# Nanobody variants against a RelE/StbE family toxin

The starting design is a 123-residue nanobody (VHH) that sits with its CDR2 loop against a helical face of the target and its CDR3 loop between the target's N-terminal strand and the helix that follows. The target is a type II toxin-antitoxin system mRNA interferase toxin of the RelE/StbE family, from the Patescibacteria group.

Target sequence: MIVTTTRKFDKKFRKQSIQIKTAFKNRVEIFLKNSDDPILKIHRLSGKLRDLWSFNVTGDVRVVFDRSRREIAIFVDIGTHSELYS

Starting design: DVQLVESGGGLVQPGGSLRLSCAASGFTISDYLLGWFRQAPGKEREFIGAIQGPIDLPFYAISEKGRFTISRDNSKNTLYLQMNSLRPEDTAVYYCAKSDRFLTRFPSAYSYWGQGTLVTVSS

Structure prediction before any mutation:
């Protein structure tokens, strides 16, 4: 799996706590090895974000990504459920 | 201000190993994404791998899985590329590069480049 990020993701990531950044490192390592690993709880999003996907960083914090291209994931957003869907 | 200087290239036999260095100045390598690329004659620059400094996350091109390892020495502000099991098709100029992006493999997203160091793998 090839990963790239957007400038929006980069800005949002810089604002995350050290605890979230540490959790993200753990989850992105899993994602890079096997993007279908069940611990990620990957699922397709609905509504305004349809055609995008999410994986969990923590119980509430998620990464939103685009995987419309084969073997490429574009990380577009990170935040809590409330931050991502309001 | 920002400079990247690769070194450690040279002639090596197939099956051999080589470690490249990238000495950085004008910025702290642990704060940025640093990548290794190579360019064989007549070809485009090819992504080898990178390390996301702030979270200490290395990642690699699928084709180089297991043969190449990226590491760094923050006290020397230096990035390394350990290359093992070298083949003639690894012959190229090797570049290190700096990006302000969080994660990318695309050369166009890297803003600063070193001059390169030549690696020749030949019997």
């Amino acid at each position: 799996m090839i990963v790239t990020t957007t400038r929006k993701f980069d800005k949002k990531f810089r604002k995350q706590s050290i605890q979230i950044k540490t959790a993200f490192k753990n989850r992105v390592e899993i994602f890079l090895k096997n993007s279908d690993d069940p611990i990620l709880k990957i699922h397709r999003l609905s509504g305004k974000l349809r055609d995008l996907w999410s994986f969990n960083v923590t119980g509430d914090v998620r990464v939103v990504f685009d995987r419309s291209r084969r073997e490429i994931a574009i990380f577009v957003d990170i935040g809590t459920h409330s931050e991502l869907y309001s | 201000d920002v400079q990247l200087v690769e070194s450690g290239g040279g002639l090596v036999q197939p099956g051999g190993s080589l470690r490249l260095s990238c000495a950085a100045s004008g910025f702290t390598i642990s704060d940025y994404l640093l990548g290794w690329f190579r360019q064989a004659p007549g070809k485009e620059r090819e992504f080898i791998g990178a390390i996301q400094g702030p979270i200490d996350l290395p990642f690699y091109a699928i084709s180089e899985k297991g043969r190449f390892t990226i590491s760094r020495d923050n006290s020397k502000n230096t990035l390394y590329l350990q290359m093992n099991s070298l083949r003639p098709e690894d012959t190229a100029v090797y570049y290190c590069a700096k990006s302000d992006r969080f994660l990318t493999r695309f050369p166009s997203a890297y803003s600063y480049w070193g001059q390169g160091t030549l690696v020749t793998v030949s019997s």

Numbering runs sequentially along each chain and follows no antibody scheme. In CDR2, binder I55 and L57 cover target F13, F24, K25, V28 and E29, while binder D56 forms a salt bridge with K25. In CDR3, binder R101 pairs with target D10, binder F102 lies among the target's phenylalanines, and binder L103, R105 and F106 follow the target strand from I2 to T5.

All structures and outcomes here come from computation, and none has been measured. Each design makes one replacement in the template, meaning the best binder so far, and is compared with it.

## L103→T

Binder L103 in CDR3 rests on target V3 and T5 and makes backbone hydrogen bonds with T4 and T5. If the binder is given threonine here, it will likely bind the target worse. The variant has no reliable modelled pose, but a shorter, more polar side chain presumably covers the strand less well.

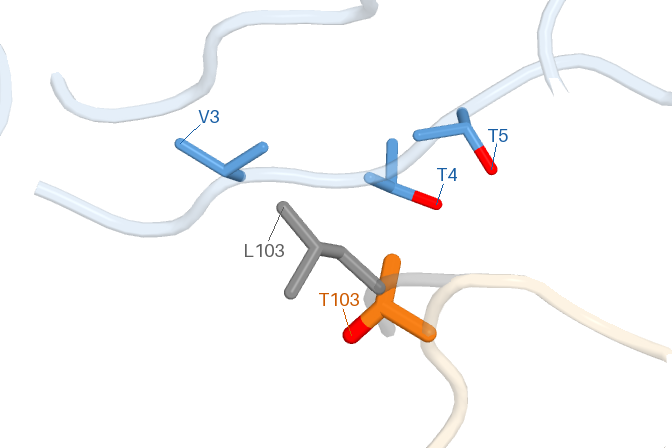
L103→T beside target V3, T4 and T5, with the old side chain in gray, the new one in orange and target residues in blue. Throughout, dashed lines are the polar contacts of just the one model drawn; the text counts only contacts that most of the models share.

## L57→F

Binder L57 in CDR2 lies against target V28 and E29. The predicted outcome of replacing it with phenylalanine is a loss of affinity. Where this variant sits is uncertain. Since phenylalanine is also hydrophobic, the difficulty may be fitting a broad, rigid ring against the helix.

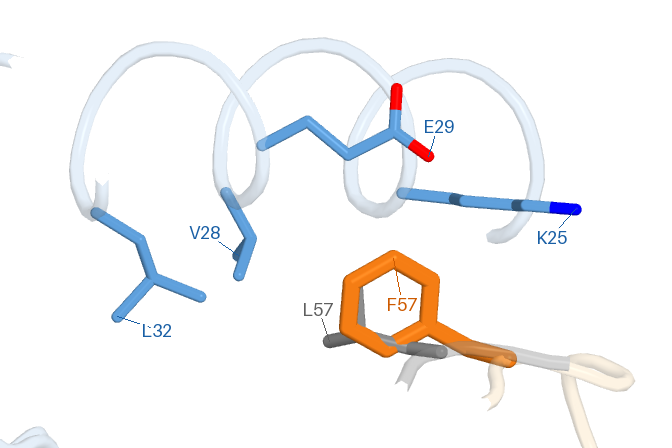
L57→F with target K25, V28, E29 and L32.

## L57→K

Lysine replaces the same binder leucine, putting a positive charge at the contact with target V28 and E29. For this variant, the computed strength of binding shrinks sharply. No dependable pose emerges. Lysine could in principle pair with E29, but that apparently cannot make up for losing leucine's nonpolar contact with V28.

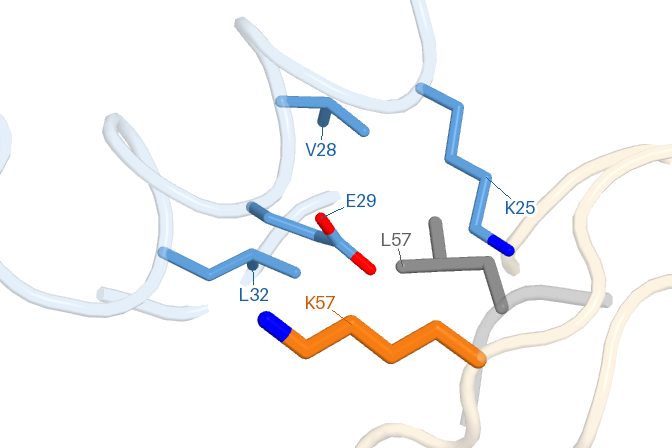
L57→K laid onto the template's pose, with target K25, V28, E29 and L32.

## I55→D

Binder I55 in CDR2 nestles against target F13, F24 and K25, with a backbone hydrogen bond to K25. Built from the template, the I55→D variant is predicted to be much the weaker binder. It cannot be placed with confidence. A likely cause is the cost of stripping water from a carboxylate to set it against aromatic rings.

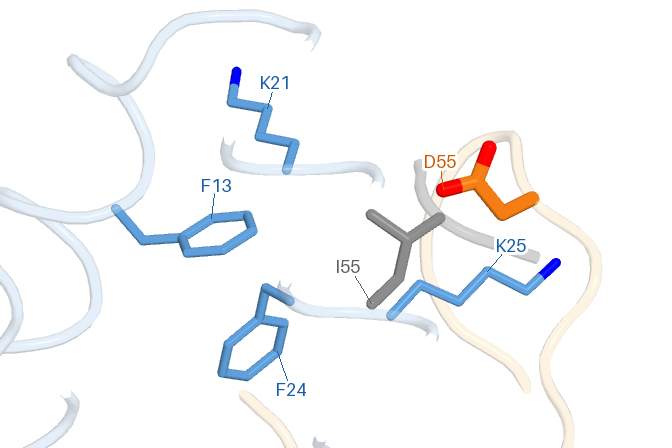
I55→D laid onto the template's pose, with target F13, K21, F24 and K25.

## P54→E

Binder P54 in CDR2 has no consistent contact with the target. The predicted change in binding for P54→E is a large increase. The glutamate forms a salt bridge with target K21, while binder F102 loses its contact with target T5. The new charge pair at the edge of the hydrophobic patch probably explains the gain, though removing proline may also relax the loop. This design becomes the template.

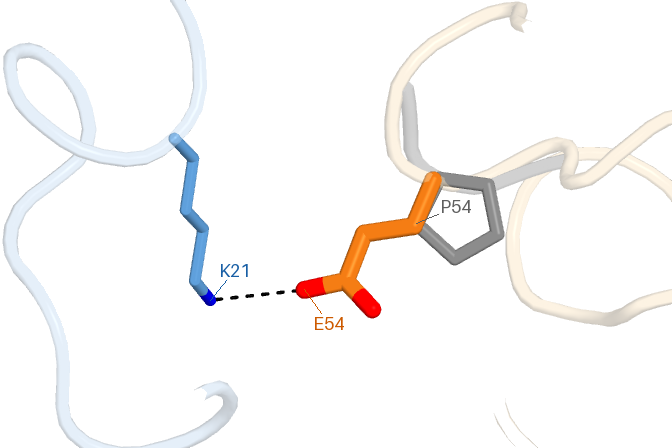
P54→E with target K21.

## L103→Y

In the new template, binder L103 touches target T5 and makes backbone hydrogen bonds with T4 and T5. Given tyrosine here, the binder is expected to bind far worse. The tyrosine reaches target V3, but this position's hydrogen bonds to the strand disappear, as does the salt bridge from binder D56 to target K25. The ring may be too bulky to let the backbones stay close.

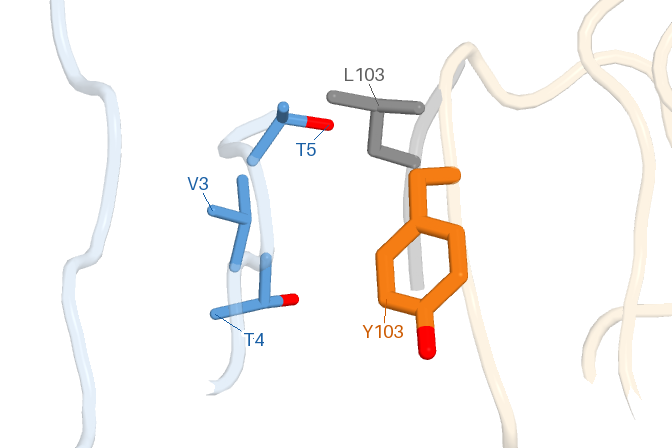
L103→Y with target V3, T4 and T5.

## R101→P

Binder R101 hydrogen-bonds to the backbone of target T5, pairs with D10, and lies against T6 and the like-charged R7. For R101→P, the predicted outcome is a large loss of affinity. The modelling gives no trustworthy pose. Proline can reproduce neither of arginine's polar interactions, and its ring may also bend CDR3 out of shape.

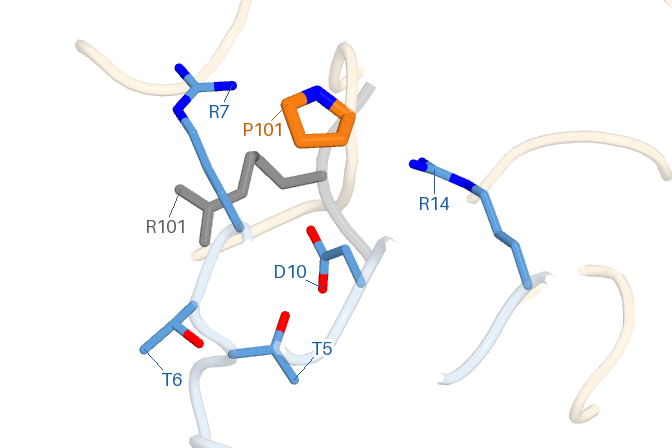
R101→P laid onto the template's pose, with target T5, T6, R7, D10 and R14.

## F102→W

Binder F102 contacts target D10, F13 and F24, with a backbone hydrogen bond to D10. With tryptophan in its place, the modelled strength of binding falls steeply. Tryptophan keeps the same partners, so its own contacts do not explain the result. Elsewhere, binder D56 loses its salt bridge to target K25 and binder L103 its packing against target T5, which suggests that the larger ring displaces other parts of the interface.

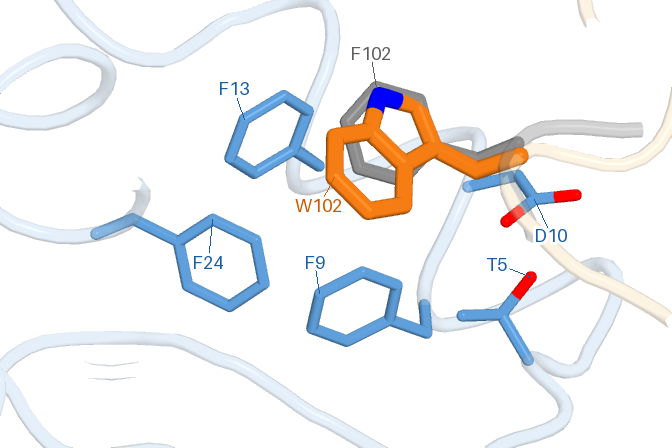
F102→W with target T5, F9, D10, F13 and F24.

## F102→I

This design puts isoleucine where binder F102 meets target D10, F13 and F24. Compared with the template, it is predicted to be the stronger binder. I102 keeps the backbone hydrogen bond and the contacts with target D10 and F13, and trades F24 for R14. A compact, branched hydrophobic group seems to fit this helix better than a ring does. The template now carries E54 and I102.

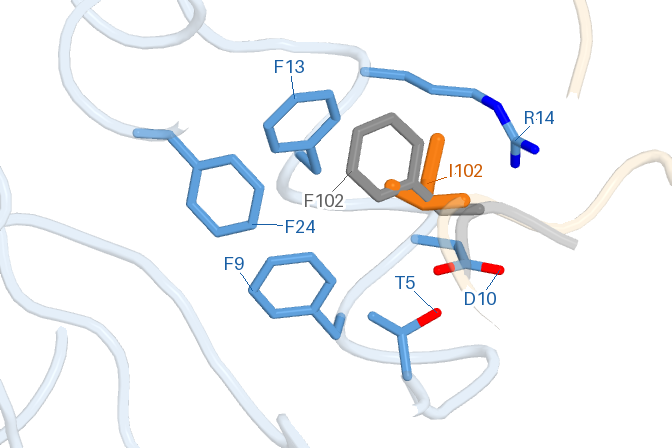
F102→I with target T5, F9, D10, F13, R14 and F24.

## I102→R

Binder I102 sits against target D10, F13 and R14. The computed change in binding for I102→R is a large decrease. Arginine forms a salt bridge with target D10 and hydrogen bonds with T4 and T5, but leaves F13 and approaches the positive R7. Binder D100 and R101 also lose their hydrogen bonds to target R14 and T5, respectively. The new charge pair probably cannot repay the lost hydrophobic contact and the disturbance to its neighbors.

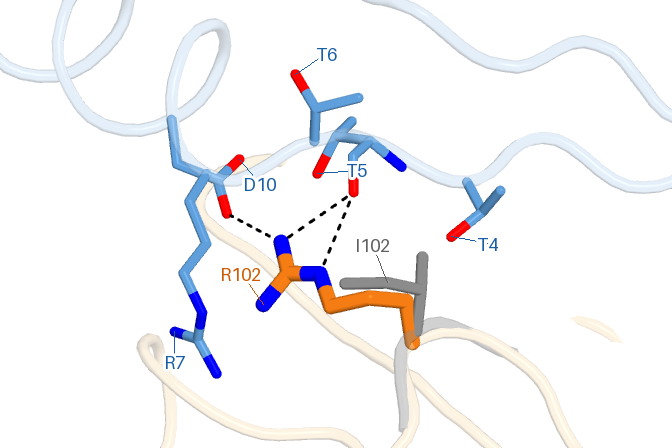
I102→R with target T4, T5, T6, R7 and D10, the template laid onto the new pose.

## I102→K

Lysine takes the place of binder I102 beside target D10, F13 and R14. With this replacement, the binder is expected to bind much worse. It adopts a different pose, in which K102 pairs with target D10, lies on T4 and T5, and makes a backbone-to-backbone hydrogen bond with V3. As with arginine, a salt bridge appears to be a poor exchange for nonpolar contact with F13.

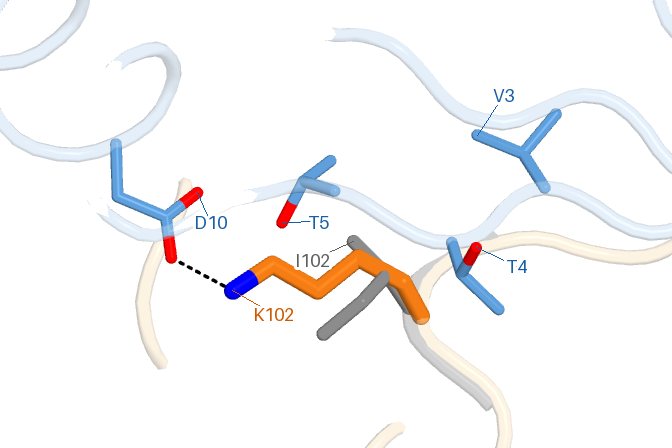
I102→K with target V3, T4, T5 and D10, the template laid onto the new pose.

## R105→K

Binder R105 in CDR3 leans on target I2. The predicted outcome for R105→K is essentially no change in affinity. Lysine keeps that contact and adds a backbone hydrogen bond to target T4, while binder framework residues F47 and I62 reach target I2 and E71, respectively. These additions bring no clear benefit, perhaps because both side chains offer I2 a similar aliphatic stem. The template keeps arginine.

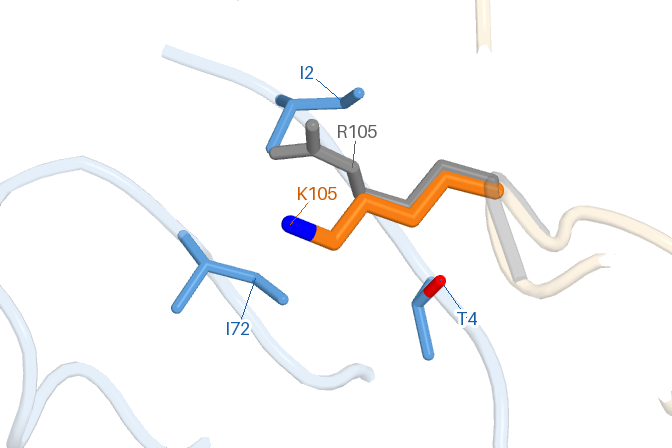
R105→K with target I2, T4 and I72.

## L57→D

In the current template, binder L57 spans target K25, V28 and E29. For the L57→D variant, predicted binding strength drops greatly. Aspartate gains a salt bridge to target K25, but loses V28 and sits near the negative E29, and binder I55 comes away from target F24. Repulsion may contribute, although the poor result with either charge points to a need for nonpolar contact here.

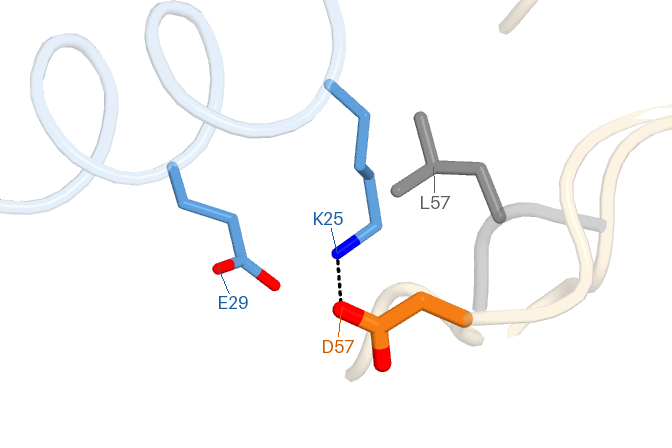
L57→D with target K25 and E29, the template laid onto the new pose.

## P58→K

Binder P58 in CDR2 only grazes target L32. Built from the template, the P58→K variant is modelled as neither clearly stronger nor weaker. Lysine has the same marginal contact, so the position probably lies too far out to contribute much. The replacement is not carried forward.

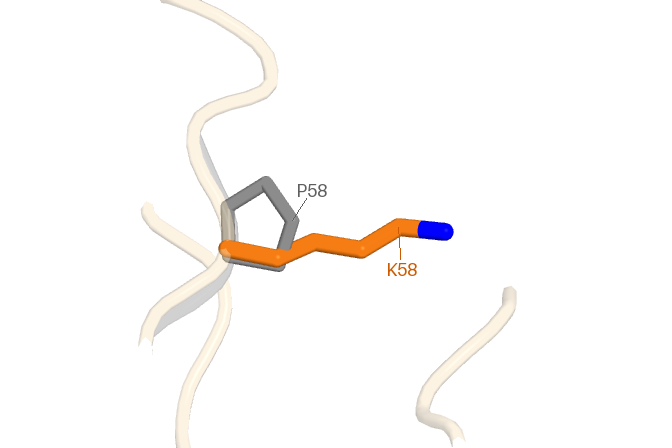
P58→K, with no target residue near enough to be drawn.

## L103→P

Binder L103 now touches target V3, T5 and F24 and hydrogen-bonds with T4 and T5, including a backbone-to-backbone bond with T5. The expected change in binding for L103→P is a large decrease. No convincing pose is found. Proline lacks a backbone NH and restricts the chain, so it plausibly spoils the pairing with the strand as well as removing leucine's packing.

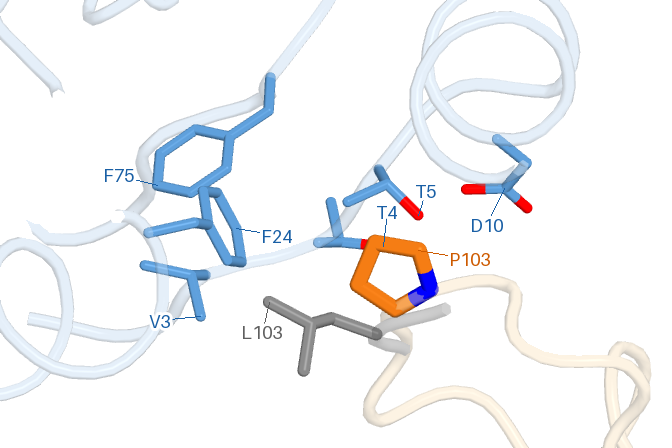
L103→P laid onto the template's pose, with target V3, T4, T5, D10, F24 and F75.

## R105→Y

Binder R105 contacts only target I2. If the binder is given tyrosine here, it is predicted to bind better. Y105 covers both I2 and V3 of the target, binder I62 settles against target M1 and I2, and binder I102 adds a backbone hydrogen bond to target T5. Meanwhile, binder R101 gives up its contacts with target T6 and R7 and its salt bridge with D10. The ring probably suits the nonpolar start of the strand better than a charged chain does. Y105 joins E54 and I102 in the template.

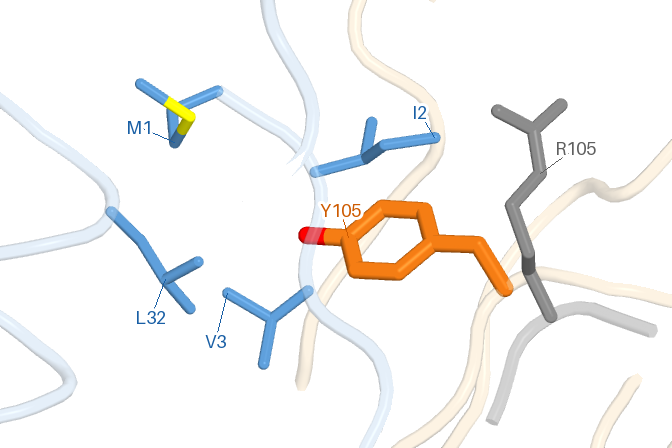
R105→Y with target M1, I2, V3 and L32.

## I102→K alongside Y105

In this template, binder I102 contacts target F9, D10, F13 and R14, with backbone hydrogen bonds to T5 and D10. The predicted outcome for I102→K in this setting is a large loss of affinity. The pose shifts and lysine finds no lasting partner. Binder I62 leaves target M1 and I2, and binder D100 loses its hydrogen bond to target R14. The site appears to need a hydrophobic side chain whether binder position 105 holds arginine or tyrosine.

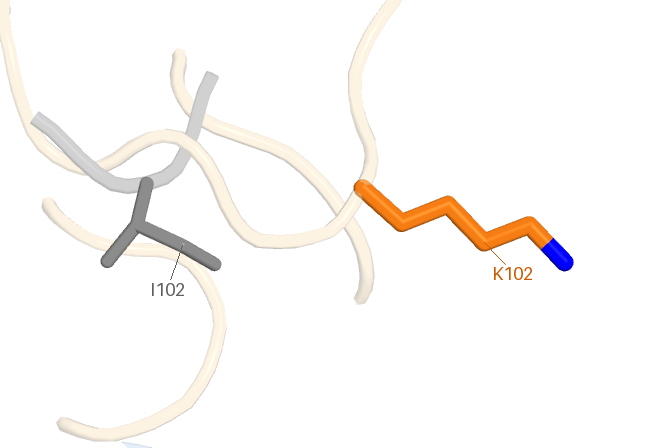
I102→K with the template laid onto the new pose and no target residue near enough to be drawn.

## I55→W

Binder I55 is surrounded by target F13, K21, F24 and K25. For the I55→W variant, the computed strength of binding shrinks severely. Tryptophan retains only F24 and K25. Binder E54 loses its salt bridge to target K21, and binder D56 and L57 lose contacts with target K25, although binder F59 and L103 newly reach target L32 and V28, respectively. The large ring likely pries CDR2 out of its seat on the helix.

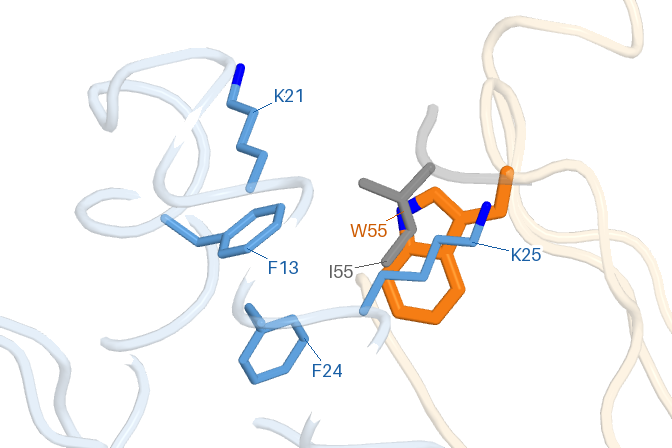
I55→W with target F13, K21, F24 and K25.

## The design with P54→E, F102→I and R105→Y

The best design overall carries these three replacements. Its predicted binding is far better than that of the starting design, and its interface is modelled with confidence.

Final design: DVQLVESGGGLVQPGGSLRLSCAASGFTISDYLLGWFRQAPGKEREFIGAIQGEIDLPFYAISEKGRFTISRDNSKNTLYLQMNSLRPEDTAVYYCAKSDRILTYFPSAYSYWGQGTLVTVSS

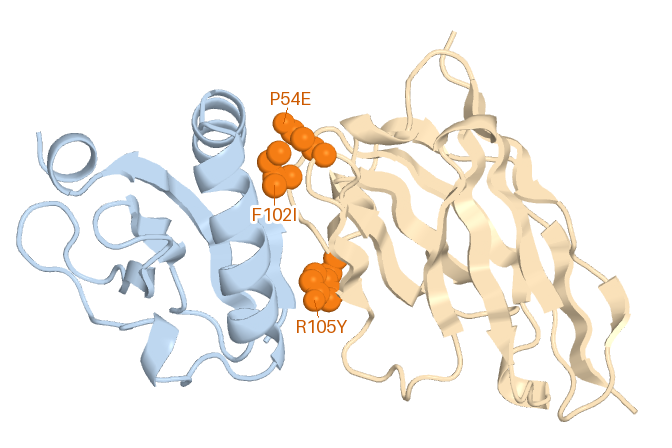
The whole final complex, with the target in pale blue, the binder in pale orange and the side chains from P54→E, F102→I and R105→Y as orange spheres.

## What this target wants from a binder

The predictions favor a core of medium-sized aliphatic side chains. Binder I55 and I102 cover the target's aromatic patch of F9, F13 and F24, binder L57 covers target V28, and binder L103 packs along the target strand while pairing its backbone with T5.

Around that core, they favor glutamate at binder position 54, opposite target K21, and tyrosine at 105, over target I2 and V3. Binder R101 retains a hydrogen bond to the backbone of target T5, while the peripheral position 58 accepts either proline or lysine. Binder I62, T104 and F106 add contacts around the strand, though no replacement tests their importance.

The predictions argue against aromatic bulk at binder positions 55, 57, 102 and 103, a small polar residue at 103, and proline at 101 or 103. They also disfavor every charged residue tried at 55, 57 and 102, even when it forms a salt bridge. A new charge pair is expected to help most at the rim of the interface, where it leaves the hydrophobic core in place.